The target, a GNAT family acetyltransferase from Stappiaceae: MPFTVNRANSIDCYEIAALLRRSIIELCTADHDGDPEKYEPWIANKTPDWVEKWIEGQGRVVAARDMQKVIGVAMASPDGEVLLNYVLPEARFTGVSKAMMRALEDYVRDNGRSEIRLKSTVTAARFYRSLGYVESDDKLTGMDVDGLWLKKALN

The starting design, a 69-residue minibinder: MEEEELKKEKKELREFLEKLIKITKNPKMREVFEELLEELDDGGPSEPVLEKVFWRIMAVIDNSPFKEK

This is the structural model for those sequences.
Amino acid sequence: MPFTVNRANSIDCYEIAALLRRSIIELCTADHDGDPEKYEPWIANKTPDWVEKWIEGQGRVVAARDMQKVIGVAMASPDGEVLLNYVLPEARFTGVSKAMMRALEDYVRDNGRSEIRLKSTVTAARFYRSLGYVESDDKLTGMDVDGLWLKKALN
Amino acid sequence: MEEEELKKEKKELREFLEKLIKITKNPKMREVFEELLEELDDGGPSEPVLEKVFWRIMAVIDNSPFKEK
């Protein structure tokens, strides 16, 4: 599947918000059991207005596209933390997530950071390790002691 | 950023945090949102404070992993 990865544009904010909301509600049921009390706080900031602020703000949002269709979205904060990494089901295992991560790593490096960090599920940890990520100390675990904090040095 | 834009952004963030506090059942998450609301209201609007609060809200919400299981 051919695709491109570029910095997101604010004209995509509705499509990106829709992708994020759909992915959380429909594809992450193992985490929230379809219970609105569990998923509503997660989707509260997945709106076109919030997406536009992310794109225009100090961090970096990238979008993967098959032709004009957005098939993946990823984001890093200005502090070098990856906060979003979503692909549509049909874009899984096609190299899209890897390409988005490389774009975020380039941004974080160009923004003067020597390290990029993220929190991973156990399932996704193999993917991130294949990209050179290693376990981080637990000072990055804040509110949630479950899961894996990973980091990668940037040159 | 102009003073009026900072006041508008502060108001929008305050209203959003108030909404999050009402709908969030997890007590640890609610406590963080309440602390952020206090920090937001502790002074006049300033770009560094608004930026900090904006990204802290993102980190709290989006460190709940849900993409792959």
């Amino acid at each position: 599947m051919p695709f491109t990865v570029n910095r997101a544009n604010s004209i995509d904010c509705y499509e990106i918000a829709a992708l994020l909301r759909r992915s959380i509600i429909e594809l992450c049921t193992a985490d929230h059991d379809g219970d609105p009390e569990k998923y509503e706080p997660w989707i509260a900031n997945k709106t076109p207005d919030w997406v536009e602020k992310w794109i225009e703000g100090q961090g970096r949002v990238v979008a993967a596209r098959d032709m004009q269709k957005v098939i993946g979205v990823a984001m890093a904060s200005p502090d070098g933390e990856v906060l979003l990494n979503y692909v549509l089901p049909e874009a899984r295992f096609t190299g899209v997530s890897k390409a988005m991560m490389r774009a975020l790593e380039d941004y974080v490096r160009d923004n003067g950071r020597s390290e990029i960090r993220l929190k991973s599920t156990v399932t996704a940890a193999r993917f991130y390790r294949s990209l050179g990520y290693v376990e981080s100390d637990d000072k990055l675990t804040g509110m949630d002691v479950d899961g894996l904090w990973l980091k990668k040095a940037l040159n | 950023m102009e003073e009026e834009e900072l006041k508008k952004e502060k108001k929008e963030l305050r209203e959003f945090l108030e909404k999050l506090i009402k709908i969030t059942k997890n007590p640890k998450m609610r406590e963080v949102f309440e602390e952020l609301l206090e920090e937001l209201d502790d002074g006049g609007p300033s770009e560094p404070v608004l930026e900090k609060v904006f990204w802290r809200i993102m980190a709290v919400i989006d460190n709940s992993p849900f993409k792959e299981k």

The site centred on a row of target tryptophans, W42, W50 and W54, beside a nonpolar patch at M75 and L83, with the charged K46, K53, E81 and K119 around them. The binder laid its third helix across this surface, its first helix alongside, and its tail near target W42 and K119. All structures here were computed, and every verdict on binding is a prediction drawn from them, not a measurement.

The first candidate made three edits to the binder: A59E in the third helix, and K67N and E68S in the tail. The old residues only grazed target L83, Y86 and T121, respectively. The change was predicted to help binding, and this became the best design so far. Binder N67 now rested on target W42, S68 on T121, and the unedited K69 on V82 and L83. Shorter, neutral side chains may have let the tail settle closer. The gain came despite binder E59 lying near the like-charged target E81.

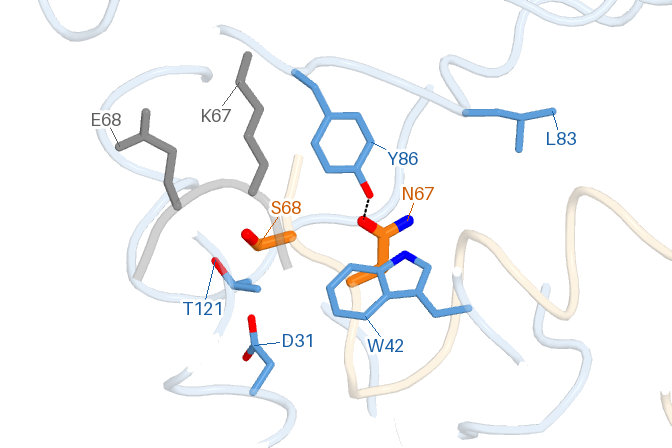
K67N and E68S near target W42, Y86 and T121, with the old binder overlaid on the new pose, old side chains gray, new ones orange and target residues blue. Only one of the repeated predictions is pictured each time, with dashes for its possible hydrogen bonds; a bond that most other predictions lack is treated as absent in the text.

Next came D62E, P65G and F66R. Binder D62 had formed a salt bridge with target K46, while P65 touched M143 and F66 touched K38. This candidate was computed to bind more strongly than the best design so far, and replaced it. E62 kept the bridge, hydrogen-bonded to target N45 and lay against L83 and L84. The backbone of G65 bonded to target K119, and R66 reached the backbone of A30 and the side of D31. A longer acid and a more flexible tail plausibly fitted better, though no edit could be credited alone.

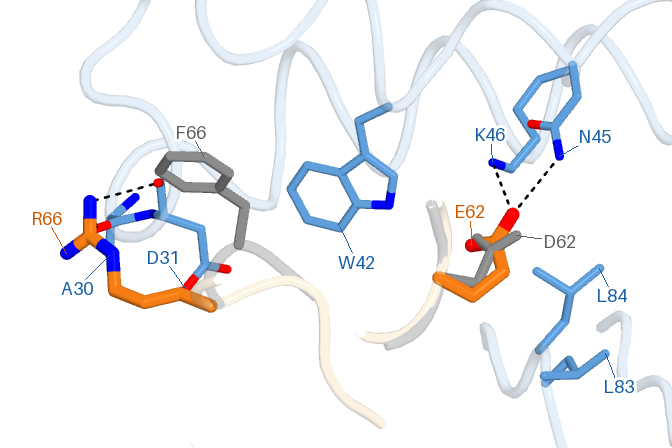
D62E and F66R among target A30, D31, N45, K46, L83 and L84.

E12D and K69R each kept a charge while changing its reach. Binder E12, in the first helix, had brushed target K53, and the terminal K69 had paired backbone to backbone with target K119 and leaned on Y128. The edits seemed to leave predicted affinity intact, and were not kept. D12 had no lasting contact, and R69 bonded to the backbone of target A30 instead, which suggested that the chain end had more than one acceptable resting place.

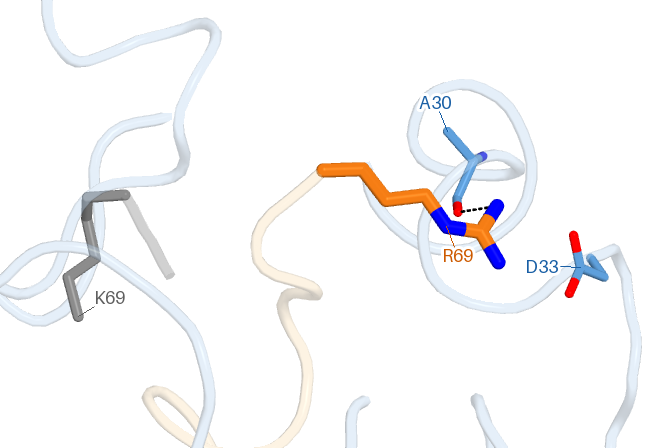
K69R near target A30 and D33, with the old binder overlaid on the new pose.

The next candidate repeated E12D and K69R and added F16I. Binder F16, in the first helix, had covered target A44, N45 and W50. With these edits, the modelled association seemed to hold, and the best design so far stayed. I16 still met A44 and W50, while binder L13 and L20 came onto target W50 and P41. D12 now bridged to target K53, and R69 made only glancing contacts. Since F16I alone separated this candidate from the previous one, the aromatic ring appeared dispensable, perhaps because neighbouring leucines made up for it.

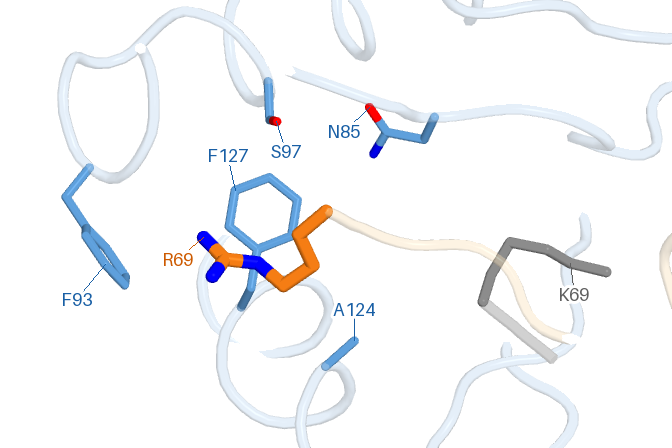
K69R near target N85, A124 and F127, with the old binder overlaid on the new pose.

F16L and K69N revisited the binder ring on target A44, N45 and W50 and the lysine at target K119 and Y128. The change was predicted to be neutral for binding, and was not adopted. L16 preserved the ring's contacts, and binder L13 and L20 again joined the interface. N69 had no steady partner, so the terminal lysine's contacts probably contributed little, unless gains along the first helix masked their loss.

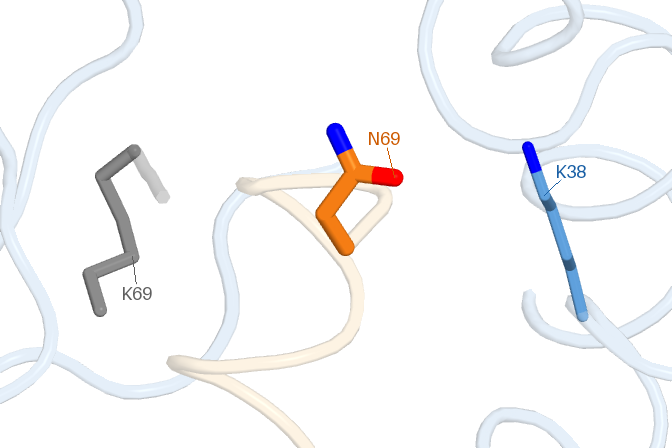
K69N near target K38, with the old binder overlaid on the new pose.

M58F and G65Q enlarged two binder residues. M58, in the third helix, had lain on target W50 and W54, and G65 had supplied a backbone hydrogen bond to K119. This candidate was expected to bind more weakly than the best design so far, and was dropped. F58 sat against target W54, M75, L83 and L84, while Q65 moved onto W42 without the K119 bond. Binder E62 also lost target N45 and L83. A rigid ring may have crowded its neighbours, or the tail may have needed glycine's freedom to turn.

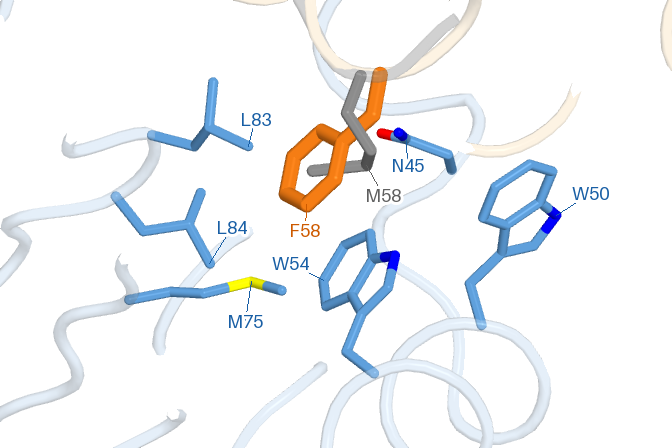
M58F among target W50, W54, M75, L83 and L84.

F16L returned alongside E59V and N63L. Binder F16 still covered target A44, N45 and W50, and E59 sat near target E81. N63 hydrogen-bonded to that same E81 and lay on K119 and W149. The edits seemed to diminish predicted affinity, and were discarded. L16 kept the ring's contacts, and V59 touched target L83. L63 retained a backbone bond to K119 and added L140, but could not bond to E81. F16L had been tolerated before, so a likely cost was placing nonpolar groups beside a target carboxylate and removing its polar partner.

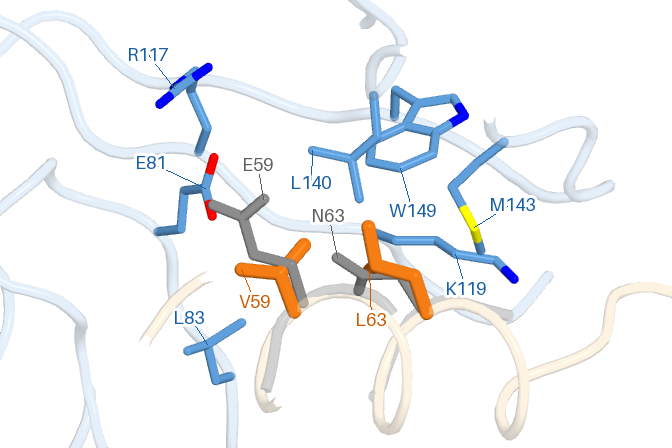
N63L and E59V near target E81, L83, K119, L140 and W149.

Another candidate combined I61Q, G65N and R66G. Binder I61, in the third helix, had rested on target W42 and N45, G65 had bonded to K119, and R66 had engaged A30 and D31. With these edits, the computed association seemed to deteriorate, so none was kept. Q61 hydrogen-bonded to target N45 and the backbone of P41 but left W42. N65 found no regular partner, and G66 scarcely reached D31. The new bonds apparently did not repay the lost cover on the tryptophan and the looser tail.

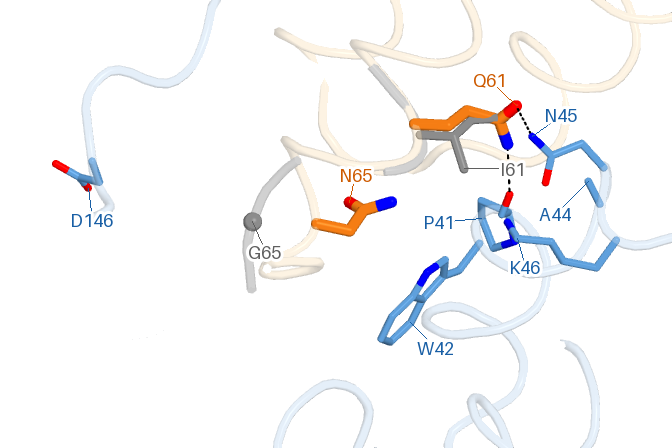
I61Q and G65N near target P41, W42, N45 and K46.

K25A and E62Y each removed a binder charge. K25, in the loop after the first helix, had touched target E37, and E62 had engaged N45, K46, L83 and L84. The change was predicted to hurt binding severely, and was rejected. No reliable pose emerged, so new contacts could not be read. Tyrosine cannot form the salt bridge to target K46 and may have been too bulky, although K25A could have shared the blame.

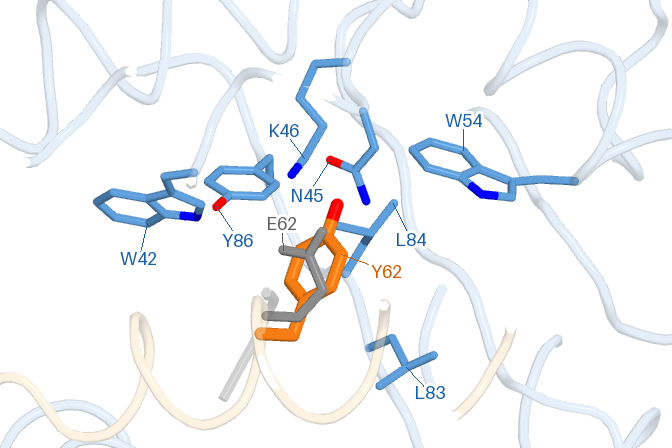
E62Y overlaid on the earlier design's pose, among target W42, N45, K46, L83 and L84.

I61K and N67D put charges on two binder residues that had both lain against target W42, with I61 also touching N45. This candidate was computed to bind far more weakly than the best design so far, and was set aside. K61 bonded to the backbone of target P41 but sat near the positive K46, and neither new residue held W42. Binder F16, I23 and K25 also slipped off target A44, P41 and E37. Charge repulsion and an uncovered tryptophan plausibly unsettled that whole flank.

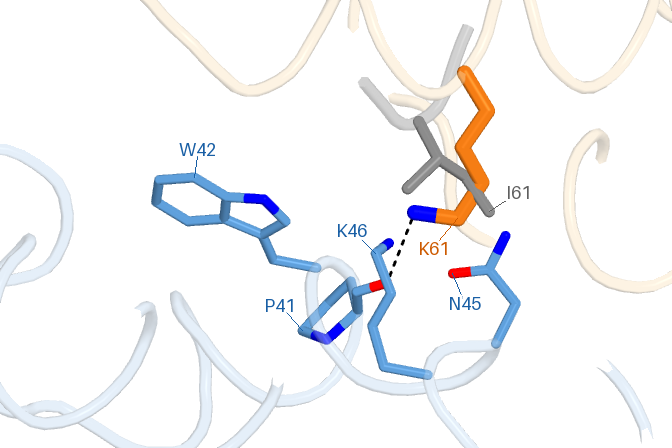
I61K among target P41, W42, N45 and K46.

E62L, R66I and N67D were then tried together. Binder E62 had bridged to target K46, R66 had met A30 and D31, and N67 had rested on W42. The edits seemed to diminish predicted affinity sharply, and were not carried forward. Again the complex could not be placed with confidence. Leucine is close to glutamate in size, which hinted that charge mattered at binder position 62, but the two tail edits clouded that inference.

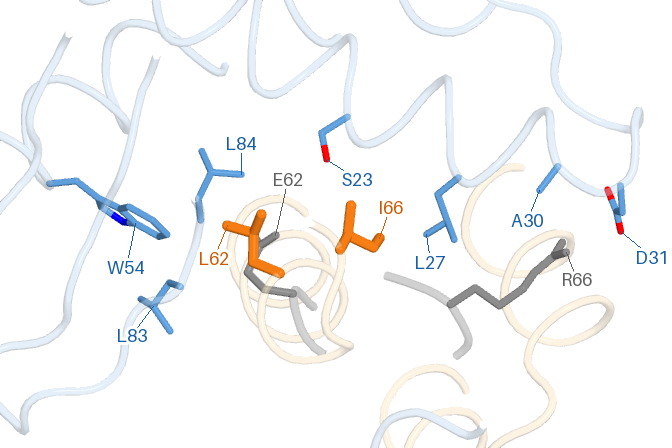
E62L and R66I near target A30, D31, W54, L83 and L84.

F54E and K69H followed. Binder F54, in the third helix, had spanned target W50, K53 and W54, while K69 lay at K119 and Y128. With this pair, the modelled association seemed to hold, leaving the best design so far in place. E54 kept only W50, and H69 hydrogen-bonded to target D31. Binder L13 and I57 picked up target W50, and binder W55 picked up target W54, which may explain why trading a ring for an acid cost so little.

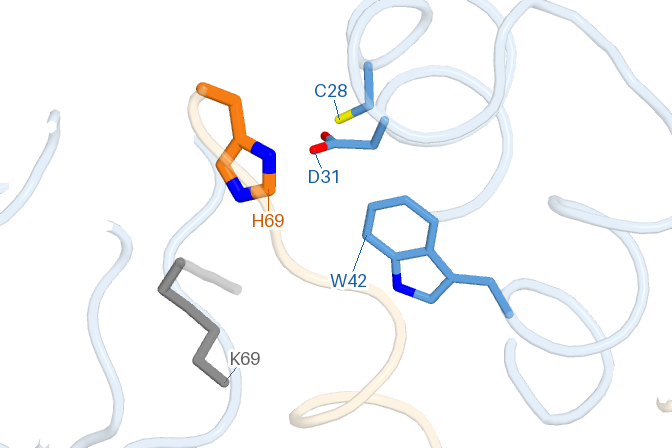
K69H near target C28, D31 and W42, with the old binder overlaid on the new pose.

F16N, E62V and K69E altered three separate parts of the binder: the ring on target A44, N45 and W50, the acid paired with K46, and the chain end at K119 and Y128. The change was predicted to hurt binding badly, and was abandoned. There was no trustworthy pose to inspect. As with tyrosine and leucine, losing the acid at binder position 62 coincided with losing the pose, though a polar residue facing target W50 could also have been costly.

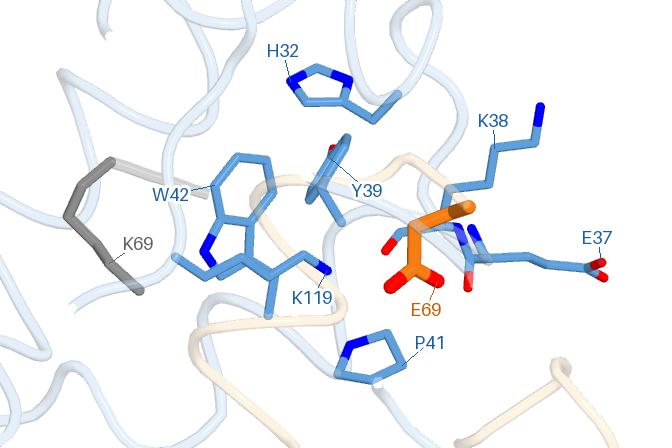
K69E overlaid on the earlier design's pose, near target E37, K38, W42 and K119.

E9L and F16L both fell in the binder's first helix. E9 had made no steady contact, and F16 had covered target A44, N45 and W50. This candidate was expected to bind more strongly than the best design so far, and took its place. L9 lay against target K53, and L16 kept the ring's partners. Binder E12 and L13 gained target W50, and L20 gained P41. F16L had brought no predicted gain in other company, so L9 may have tipped the balance by meeting the lysine's hydrocarbon stem, but it was never tested alone. Binder E62 lost its bond to target N45, suggesting that bond was dispensable.

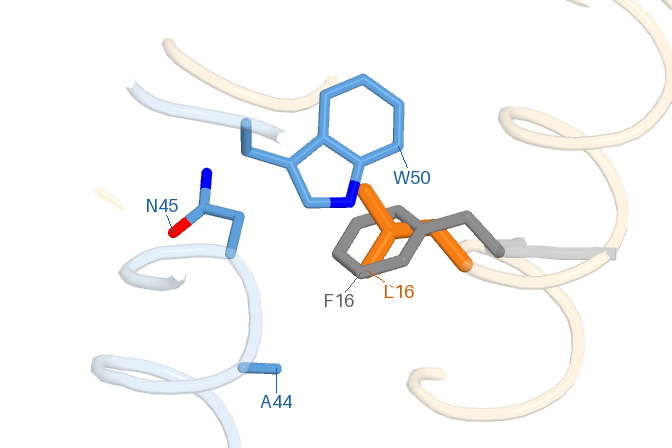
F16L against target A44, N45 and W50.

On this new background came E12M and F54Y. Binder E12 had touched target W50 and bridged to K53, and F54 had spanned W50, K53 and W54. The edits seemed to leave predicted affinity intact, and were not retained. M12 lay along target D49, W50 and K53, and Y54 stayed on both tryptophans. Nonpolar contact may have substituted for the salt bridge.

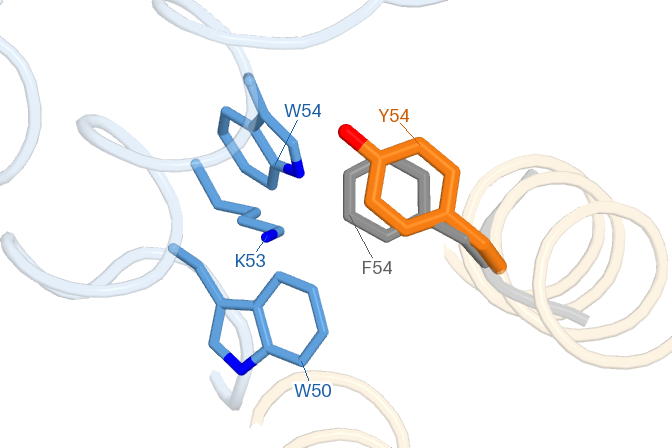
F54Y beside target W50, K53 and W54.

S46D, R56A and M58I came next. Binder S46, in a loop, had no regular partner, R56 skimmed target T141 to M143, and M58 now sat among W54, M75, L83 and L84. With these edits, the computed association seemed to hold, and the best design so far was unchanged. Neither D46 nor A56 engaged the target, while I58 kept all but L84. This pocket apparently accepted another aliphatic side chain of similar size.

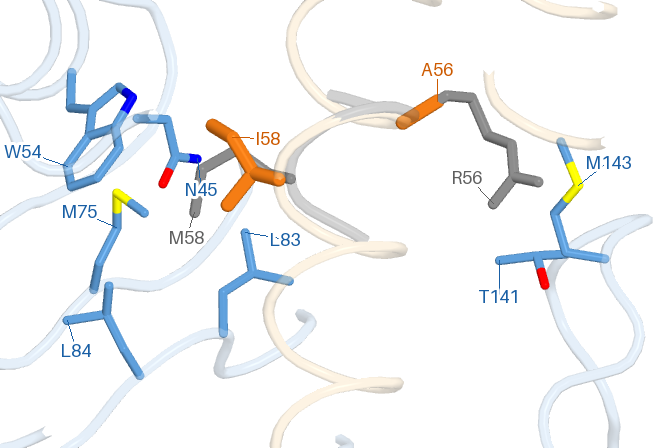
M58I and R56A near target W54, M75, L83, L84, T141 and M143.

A further candidate carried E51D, F54I and N67D. Binder E51 had touched target Q58, F54 had spanned W50, K53 and W54, and N67 had rested on W42. The change was predicted to be neutral for binding, and was not taken up. D51 kept Q58, I54 kept W50, and binder W55 again took over target W54. D67 touched target T121 and lay near the like-charged D31. Its tolerance here suggested that the accompanying edits, including those at binder positions 61 and 62, had driven the earlier large drops.

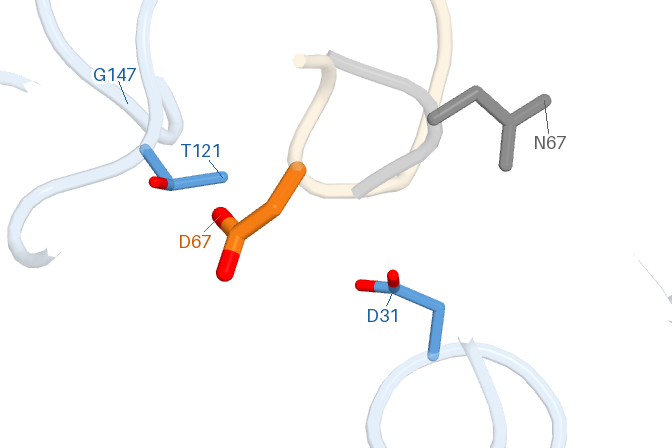
N67D near target D31 and T121, with the old binder overlaid on the new pose.

The best design overall was the E9L and F16L candidate, which also carried A59E, D62E, P65G, F66R, K67N and E68S. It was predicted to bind far better than the starting design, with a confidently modelled interface.

Its sequence: MEEEELKKLKKELRELLEKLIKITKNPKMREVFEELLEELDDGGPSEPVLEKVFWRIMEVIENSGRNSK

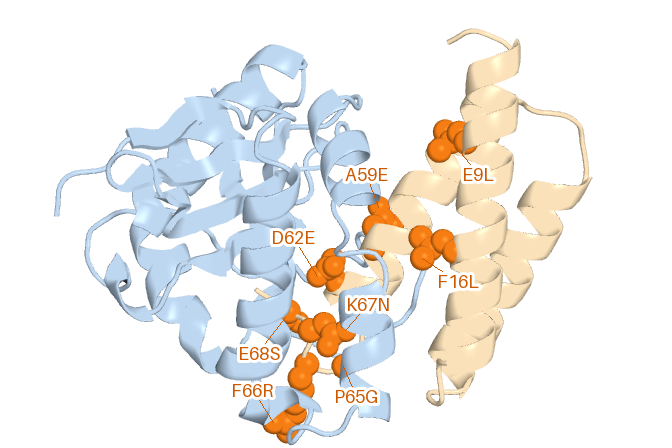
The whole final complex, with the target pale blue, the binder pale orange and side chains that differ from the start shown as orange spheres.

For this target, the predictions favored a nonpolar face with a few well-placed polar groups. In the binder's third helix, that meant isoleucine at 61 on target W42, methionine or isoleucine at 58 against W54, M75 and L83, and the never-edited W55 over M75, P78 and L83. They favored an acid at 62 for target K46, with glutamate in the best design, and asparagine at 63 for target E81. Binder leucines at 9, 13, 16 and 20 suited target K53, W50, A44 and P41, and the tail fared best with G65 and R66. Binder positions 12, 54 and 69 were forgiving.

Because edits came in groups, the cautions remained inferences. The predictions argued against polar or positive side chains at binder position 61, nonpolar ones at 63, and perhaps a ring at 58 or an amide side chain at 65. Most strongly, they argued against giving up the negative charge at binder position 62.